Client: The target is the copper chaperone CopZ from Clostridium.

Target sequence: MEKIHYEVSGIINSDRKTKIKNSLDKIGGVQKVEVDVARGTVDVNFNTPATSEVIEQSIEKQGCIILN

Starting minibinder: SLENRERQASRRALRRLVKLYRKAVKEVRKKAAKGKITEKEIRRIMKKTKKKVDKKAKKRAKKIKVKKVRRKFKALVKLLFKNFLEYAIEVLQ

Predicted starting complex, target first:
Amino acid sequence: MEKIHYEVSGIINSDRKTKIKNSLDKIGGVQKVEVDVARGTVDVNFNTPATSEVIEQSIEKQGCIILN
Amino acid sequence: SLENRERQASRRALRRLVKLYRKAVKEVRKKAAKGKITEKEIRRIMKKTKKKVDKKAKKRAKKIKVKKVRRKFKALVKLLFKNFLEYAIEVLQ
Repeated sequence: MEKIHYEVSGIINSDRKTKIKNSLDKIGGVQKVEVDVARGTVDVNFNTPATSEVIEQSIEKQGCIILN
Repeated sequence: SLENRERQASRRALRRLVKLYRKAVKEVRKKAAKGKITEKEIRRIMKKTKKKVDKKAKKRAKKIKVKKVRRKFKALVKLLFKNFLEYAIEVLQ
């Protein structure tokens, strides 16, 4: 079980939060997704086959910028 | 490598630009708390900050030697404004 914390620009409202969560939930191996609009953070717990690279690409596809 | 070093430097530069936009949003929220802000004024505040950000970003981009890192940095600067403008307008709701 891997855990990653992202500081993110672009989580502008709850609609964007839902789109990010749904996008990440589709990735095989993603176990838990927490998105915080107020703090601008995404926390992901995952196993194989999910990778940090695929997770990051999915976040970026939603119009977000990973800052860390 | 040069590419990795410039990617990391670009992330630090982006974080500094984010601070400028966060300060602008804080100003928007302060004025909204007083009950006196329109979308037109929000856009004015954010565009004023964009001018500042764009000046700093242009200077930083000149220092990036790896072409693909420079192009991505410029694209991300544009996306920062779009995201922060949309975020600031959400204050009205």

Consultant: All structures and binding outcomes here are computed predictions, and none is an experimental measurement.

Client: The first step is K72F, in the binder's third helix. How does it fare?

Consultant: The calculation disfavors it. Binder K72 only grazes target E60, and phenylalanine finds no lasting contact. Lysine probably suits that acidic neighborhood better. The starting sequence remains the working design.

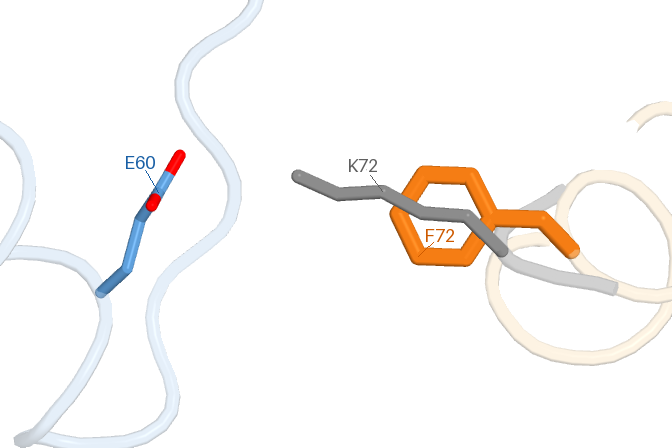
K72F beside target E60, with the old side chain gray, the new one orange and target residues blue. Only one of the repeated predictions is pictured each time, with dashes for its possible hydrogen bonds; a bond that most other predictions lack is treated as absent in the text.

Client: What about N83T, further along that helix?

Consultant: It is expected to hurt badly. Binder N83 rests against target G10 and hydrogen bonds to the backbone of G63; with threonine, no reliable complex is predicted. A shorter, branched side chain may fit poorly between those target loops.

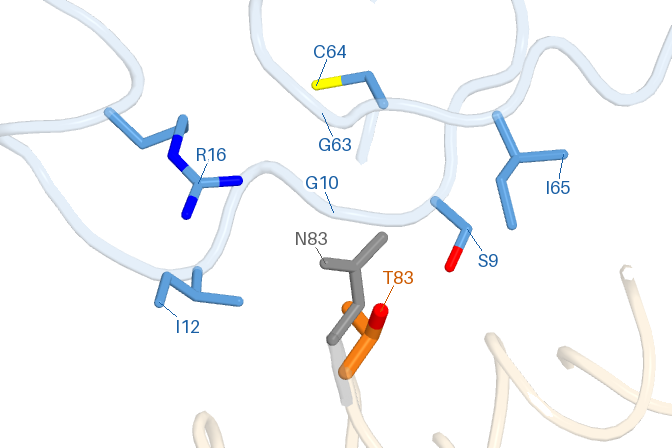
N83T among target residues including G10, G63 and I65.

Client: And L79I/L80K/Y87S, all in the third helix?

Consultant: The combination is strongly disfavored, and the binder cannot be placed with confidence. In the working design, L79 and L80 lie against target I65, L79 also meets G63, and binder Y87 covers target I12. Putting a charge beside I65 could spoil hydrophobic packing, but no single swap can be blamed.

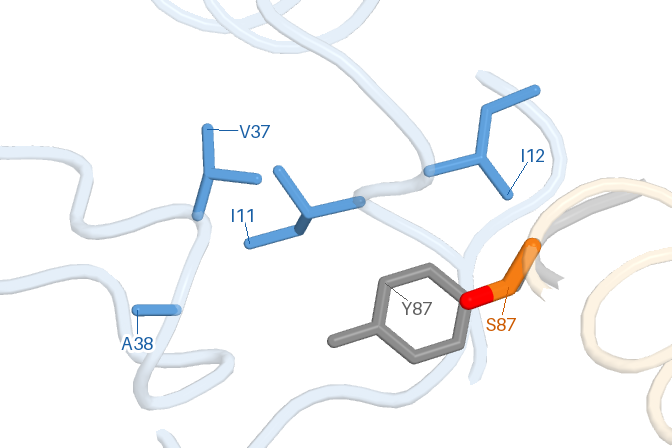
Y87S overlaid on the earlier design's pose, with target I11, I12, V37 and A38.

Client: What does E90Q do, near the binder's C-terminus?

Consultant: The calculation strongly favors it, and it enters the working design. Binder E90 hydrogen bonds to target N13; glutamine keeps that bond and adds one to the backbone of I12. Its amide can donate hydrogen bonds, unlike a charged carboxylate, which plausibly explains the gain. Elsewhere, binder R11 gains a salt bridge with target E56, while binder E86 loses one with target R16.

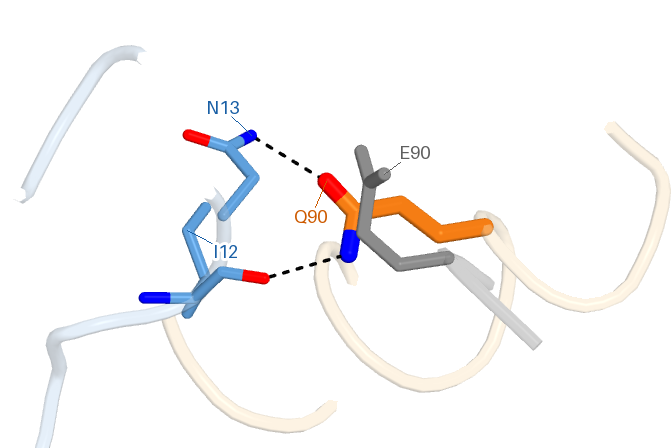
E90Q with target I12 and N13.

Client: How does R15M fare, in the first helix?

Consultant: It is expected to hurt a great deal. Binder R15 hydrogen bonds to the backbone of target L67, and the methionine variant has no dependable binding position. Methionine cannot donate that bond, so an anchor may be lost.

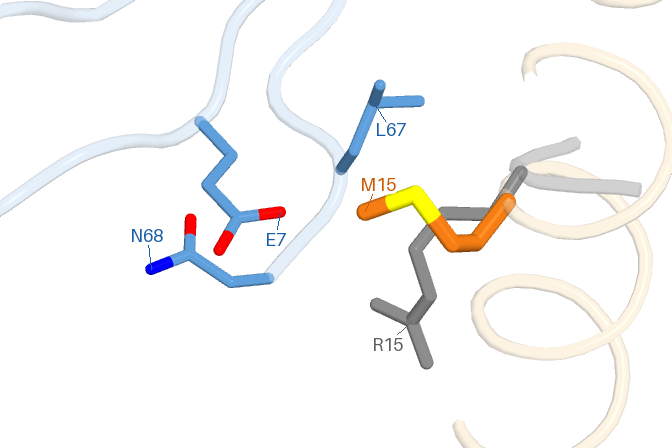
R15M with target E7, L67 and N68.

Client: And R11L, a helical turn earlier?

Consultant: This step is disfavored. Binder R11 pairs with target E56, lies along I66, L67 and N68, and bonds to the N68 backbone. Leucine retains only the packing against L67, presumably because it is shorter and nonpolar. Binder Q90 also loses its bond to target I12.

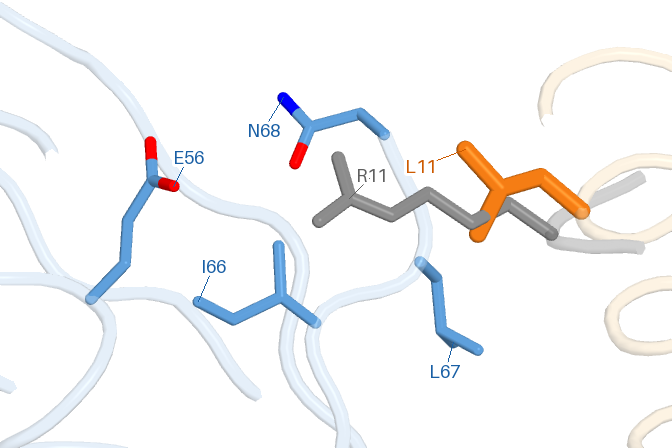
R11L with target E56, I66, L67 and N68.

Client: What happens with R15F?

Consultant: It is expected to hurt, so R15 stays. Phenylalanine trades the hydrogen bond to target L67's backbone for packing against that residue. The ring may partly compensate, which would fit a milder setback than with methionine.

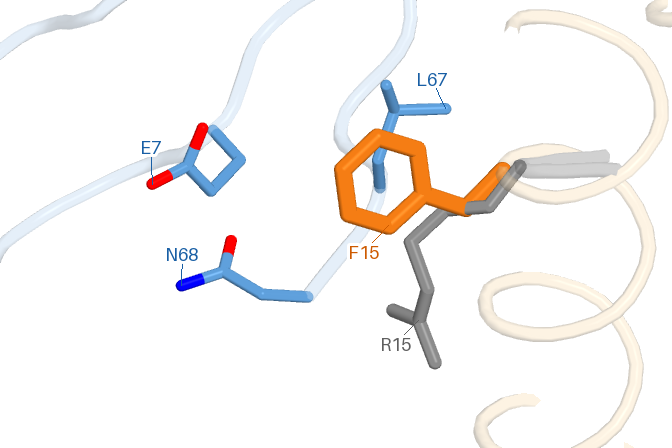
R15F with target E7, L67 and N68.

Client: How about L79H/F84V/Q90S, back in the third helix?

Consultant: The calculation strongly disfavors it and yields no trustworthy complex. The swaps replace the leucine against target G63 and I65, a phenylalanine skimming target S9, and the glutamine bonded to target I12 and N13. Histidine may be too polar and serine too short, though their effects cannot be separated.

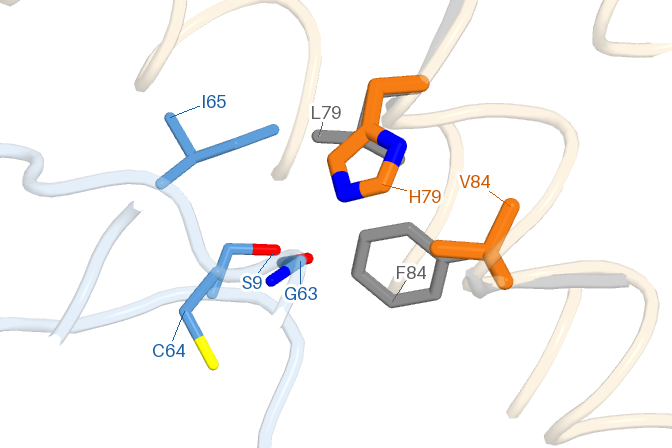
L79H/F84V overlaid on the earlier design's pose, with target S9, G63, C64 and I65.

Client: And F84S alone?

Consultant: That is disfavored. The faint contact with target S9 disappears, and binder Q90 loses its hydrogen bonds to target I12 and N13. Perhaps phenylalanine helps hold this end of the helix in position.

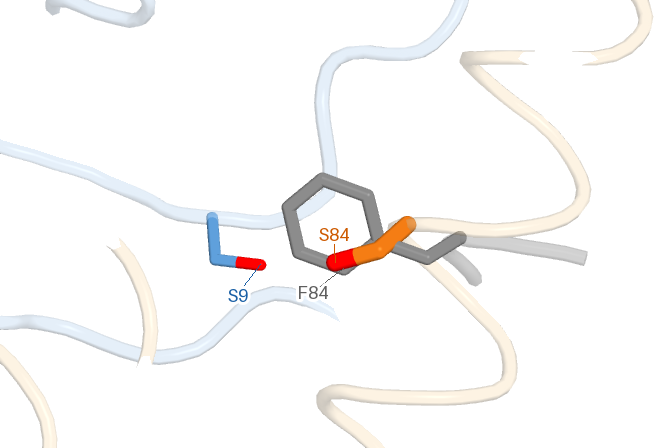
F84S beside target S9.

Client: What does K72R do?

Consultant: It is expected to hurt. In the working design, K72 now forms a salt bridge with target E60, and arginine forms it too, so the contacts do not explain the result.

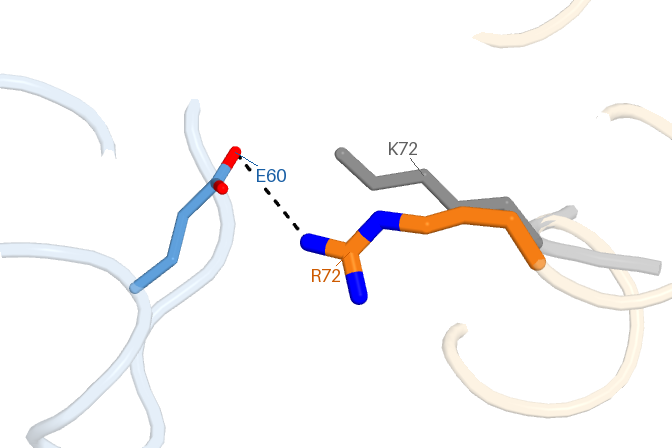
K72R beside target E60.

Client: What about F84H?

Consultant: The calculation disfavors it. Histidine brushes target S9 just as phenylalanine does. The contacts offer no reason, although both single swaps here would fit a preference for a large nonpolar ring.

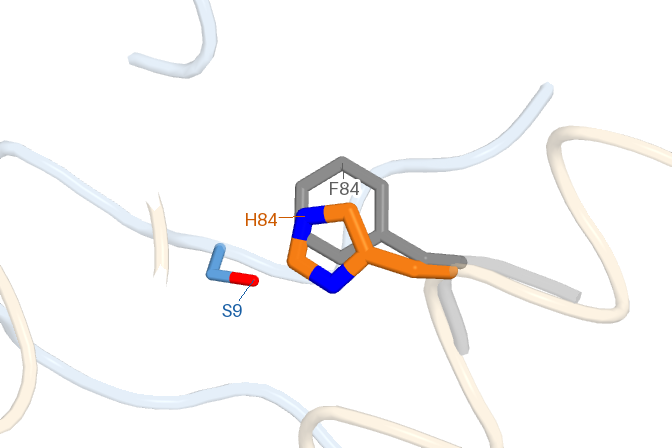
F84H beside target S9.

Client: How does R11L/N83H/Y87W fare, spanning the first and third helices?

Consultant: It is strongly disfavored. Binder H83 gains contacts, hydrogen bonding to target S9 and the backbones of G10 and G63 while also pressing against C64 and I65. Binder W87 stays on target I12, and binder R22 gains a bond to the backbone of target R39. However, L11 gives up arginine's bonds and hardly reaches the target. Binder K72, L79 and Q90 also lose their links to target E60, G63 and I12, respectively. New contacts in one place apparently fail to offset losses elsewhere.

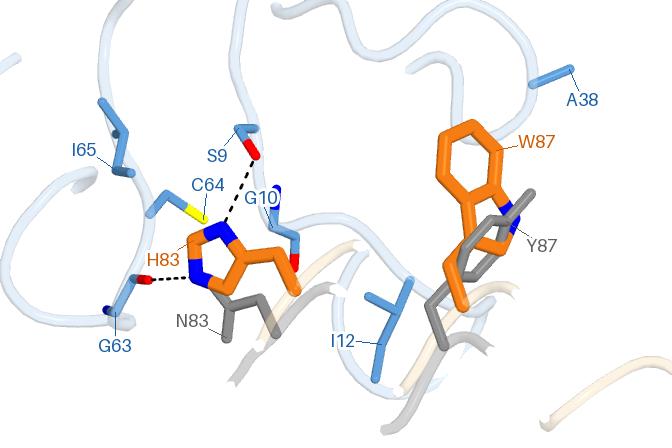
N83H/Y87W among target residues including S9, G10, I12 and G63.

Client: And R11Q by itself?

Consultant: It is expected to hurt severely. Glutamine keeps the backbone bond to target N68 but loses the salt bridge with E56 and the packing along I66, L67 and N68. That hydrogen bond alone seems insufficient.

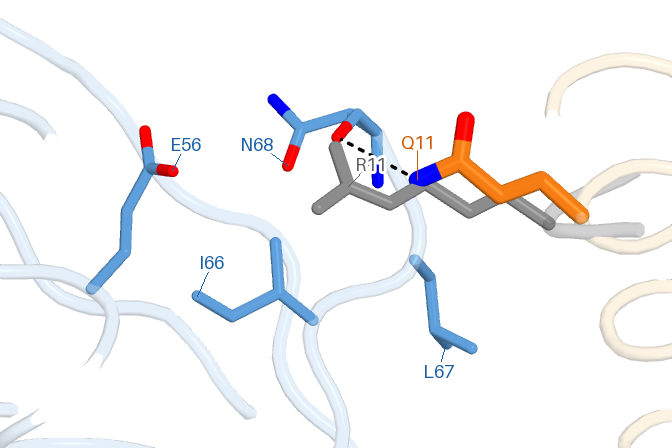
R11Q with target E56, I66, L67 and N68.

Client: What about M46L, in the second helix?

Consultant: This swap is favored and joins the working design. Neither side chain makes sustained contact with the target, so the interface does not explain it. An effect on the binder's own fold is possible.

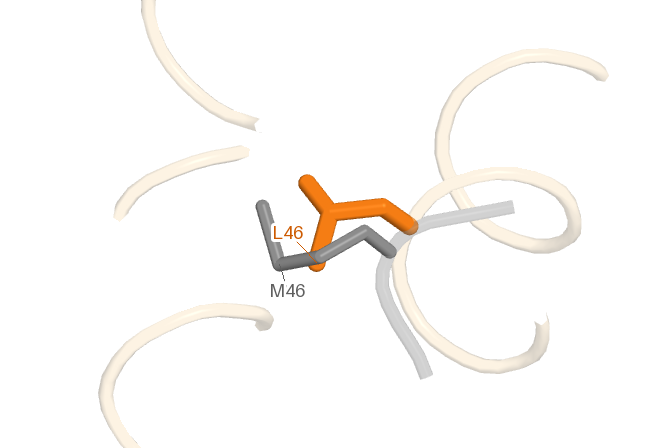
M46L, with no target residue close enough to be drawn.

Client: What does Y87E do?

Consultant: The prediction is essentially unchanged, so Y87 stays. Glutamate lies against target I12 as tyrosine does, suggesting that this contact needs no aromatic ring.

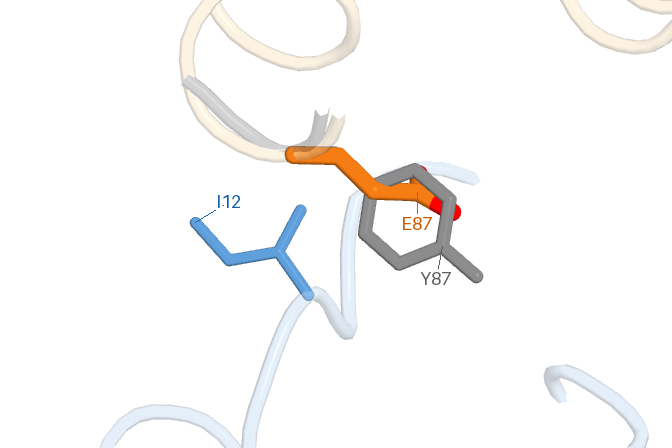
Y87E beside target I12.

Client: And that swap within R11K/L76N/Y87E?

Consultant: Together they are expected to help, and all three enter the working design. Binder K11 keeps the backbone bond to target N68 and sits against L67 and N68, though without the E56 salt bridge. In the third helix, N76 meets target I65 as leucine does, and E87 stays on target I12. Binder R15 loses a salt bridge with target E7. These contacts leave the gain unexplained, and no one swap can take the credit.

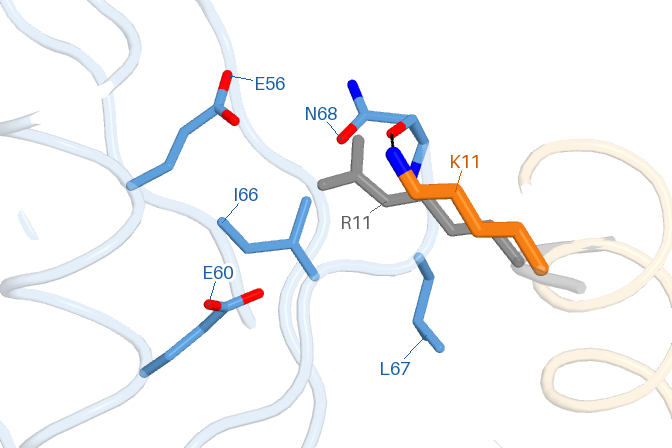
R11K with target E56, E60, I66, L67 and N68.

Client: How does E87L compare?

Consultant: It comes out about level in the calculation, and E87 is kept. Leucine also rests on target I12, while binder E86 loses its salt bridge with target R16, which the working design has regained. Extra hydrophobicity here seems to offer no net benefit.

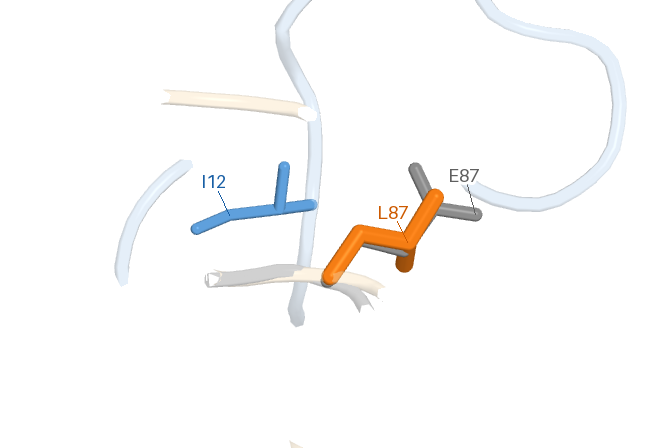
E87L beside target I12.

Client: What about R15Q/L80M/N83H?

Consultant: This step is heavily disfavored, with no convincing placement of the binder. It alters the residues that bond to the backbones of target L67 and G63, along with a leucine against target I65. Disturbing several anchors at once may be too much, but their shares are unknown.

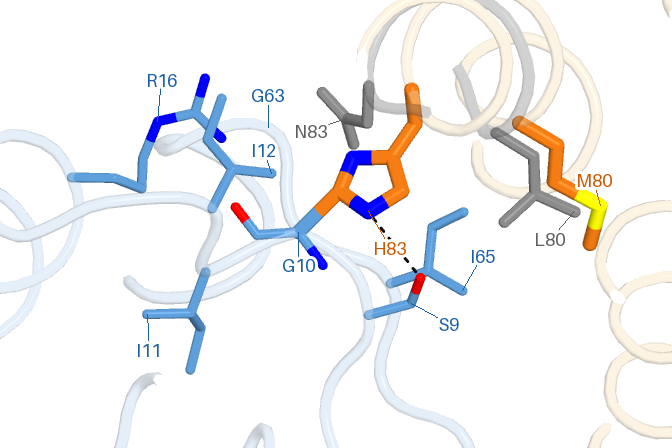
L80M/N83H among target residues including G10, G63 and I65.

Client: Which design comes out best overall?

Consultant: The one carrying R11K/M46L/L76N/Y87E/E90Q. The calculation strongly favors it over the start, and its interface is predicted with confidence.

Final sequence: SLENRERQASKRALRRLVKLYRKAVKEVRKKAAKGKITEKEIRRILKKTKKKVDKKAKKRAKKIKVKKVRRKFKANVKLLFKNFLEEAIQVLQ

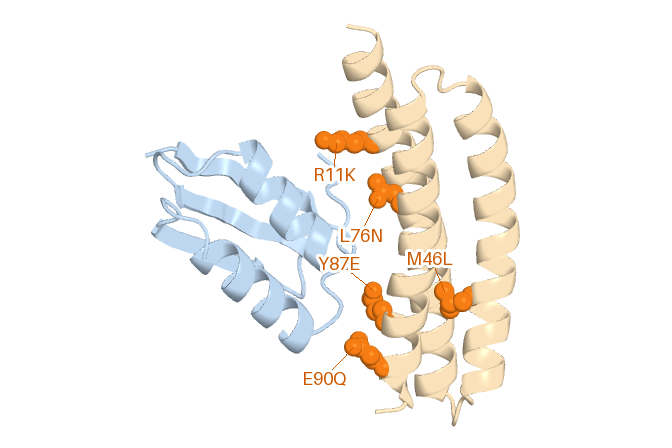
The whole final complex, with the target pale blue, the binder pale orange and side chains that differ from the start as orange spheres.

Client: So what does this target want from a binder?

Consultant: The predictions favor hydrogen bonds to the backbone of its loops, combined with packing around its I12, I65 and L67. In the binder's first helix, that means long, positive side chains: lysine or arginine at 11 for target N68, and arginine at 15 for target L67, which binder V18 also touches.

In the third helix, they favor amides at 83 and 90, with asparagine reaching target G63 and glutamine reaching target I12 and N13. Leucines at 79 and 80 cover target I65, though they are only changed alongside other swaps. Lysine is preferred at 72, opposite target E60, and phenylalanine at 84 despite its slight contact. Binder position 87 accepts tyrosine, glutamate or leucine, asparagine at 76 works in combination, and leucine at 46 is expected to help from outside the interface.

The predictions argue against uncharged replacements at binder 11 and 15, threonine at 83, serine or histidine at 84, and phenylalanine or arginine at 72. They also disfavor gaining local contacts at the expense of anchors across the rest of the interface.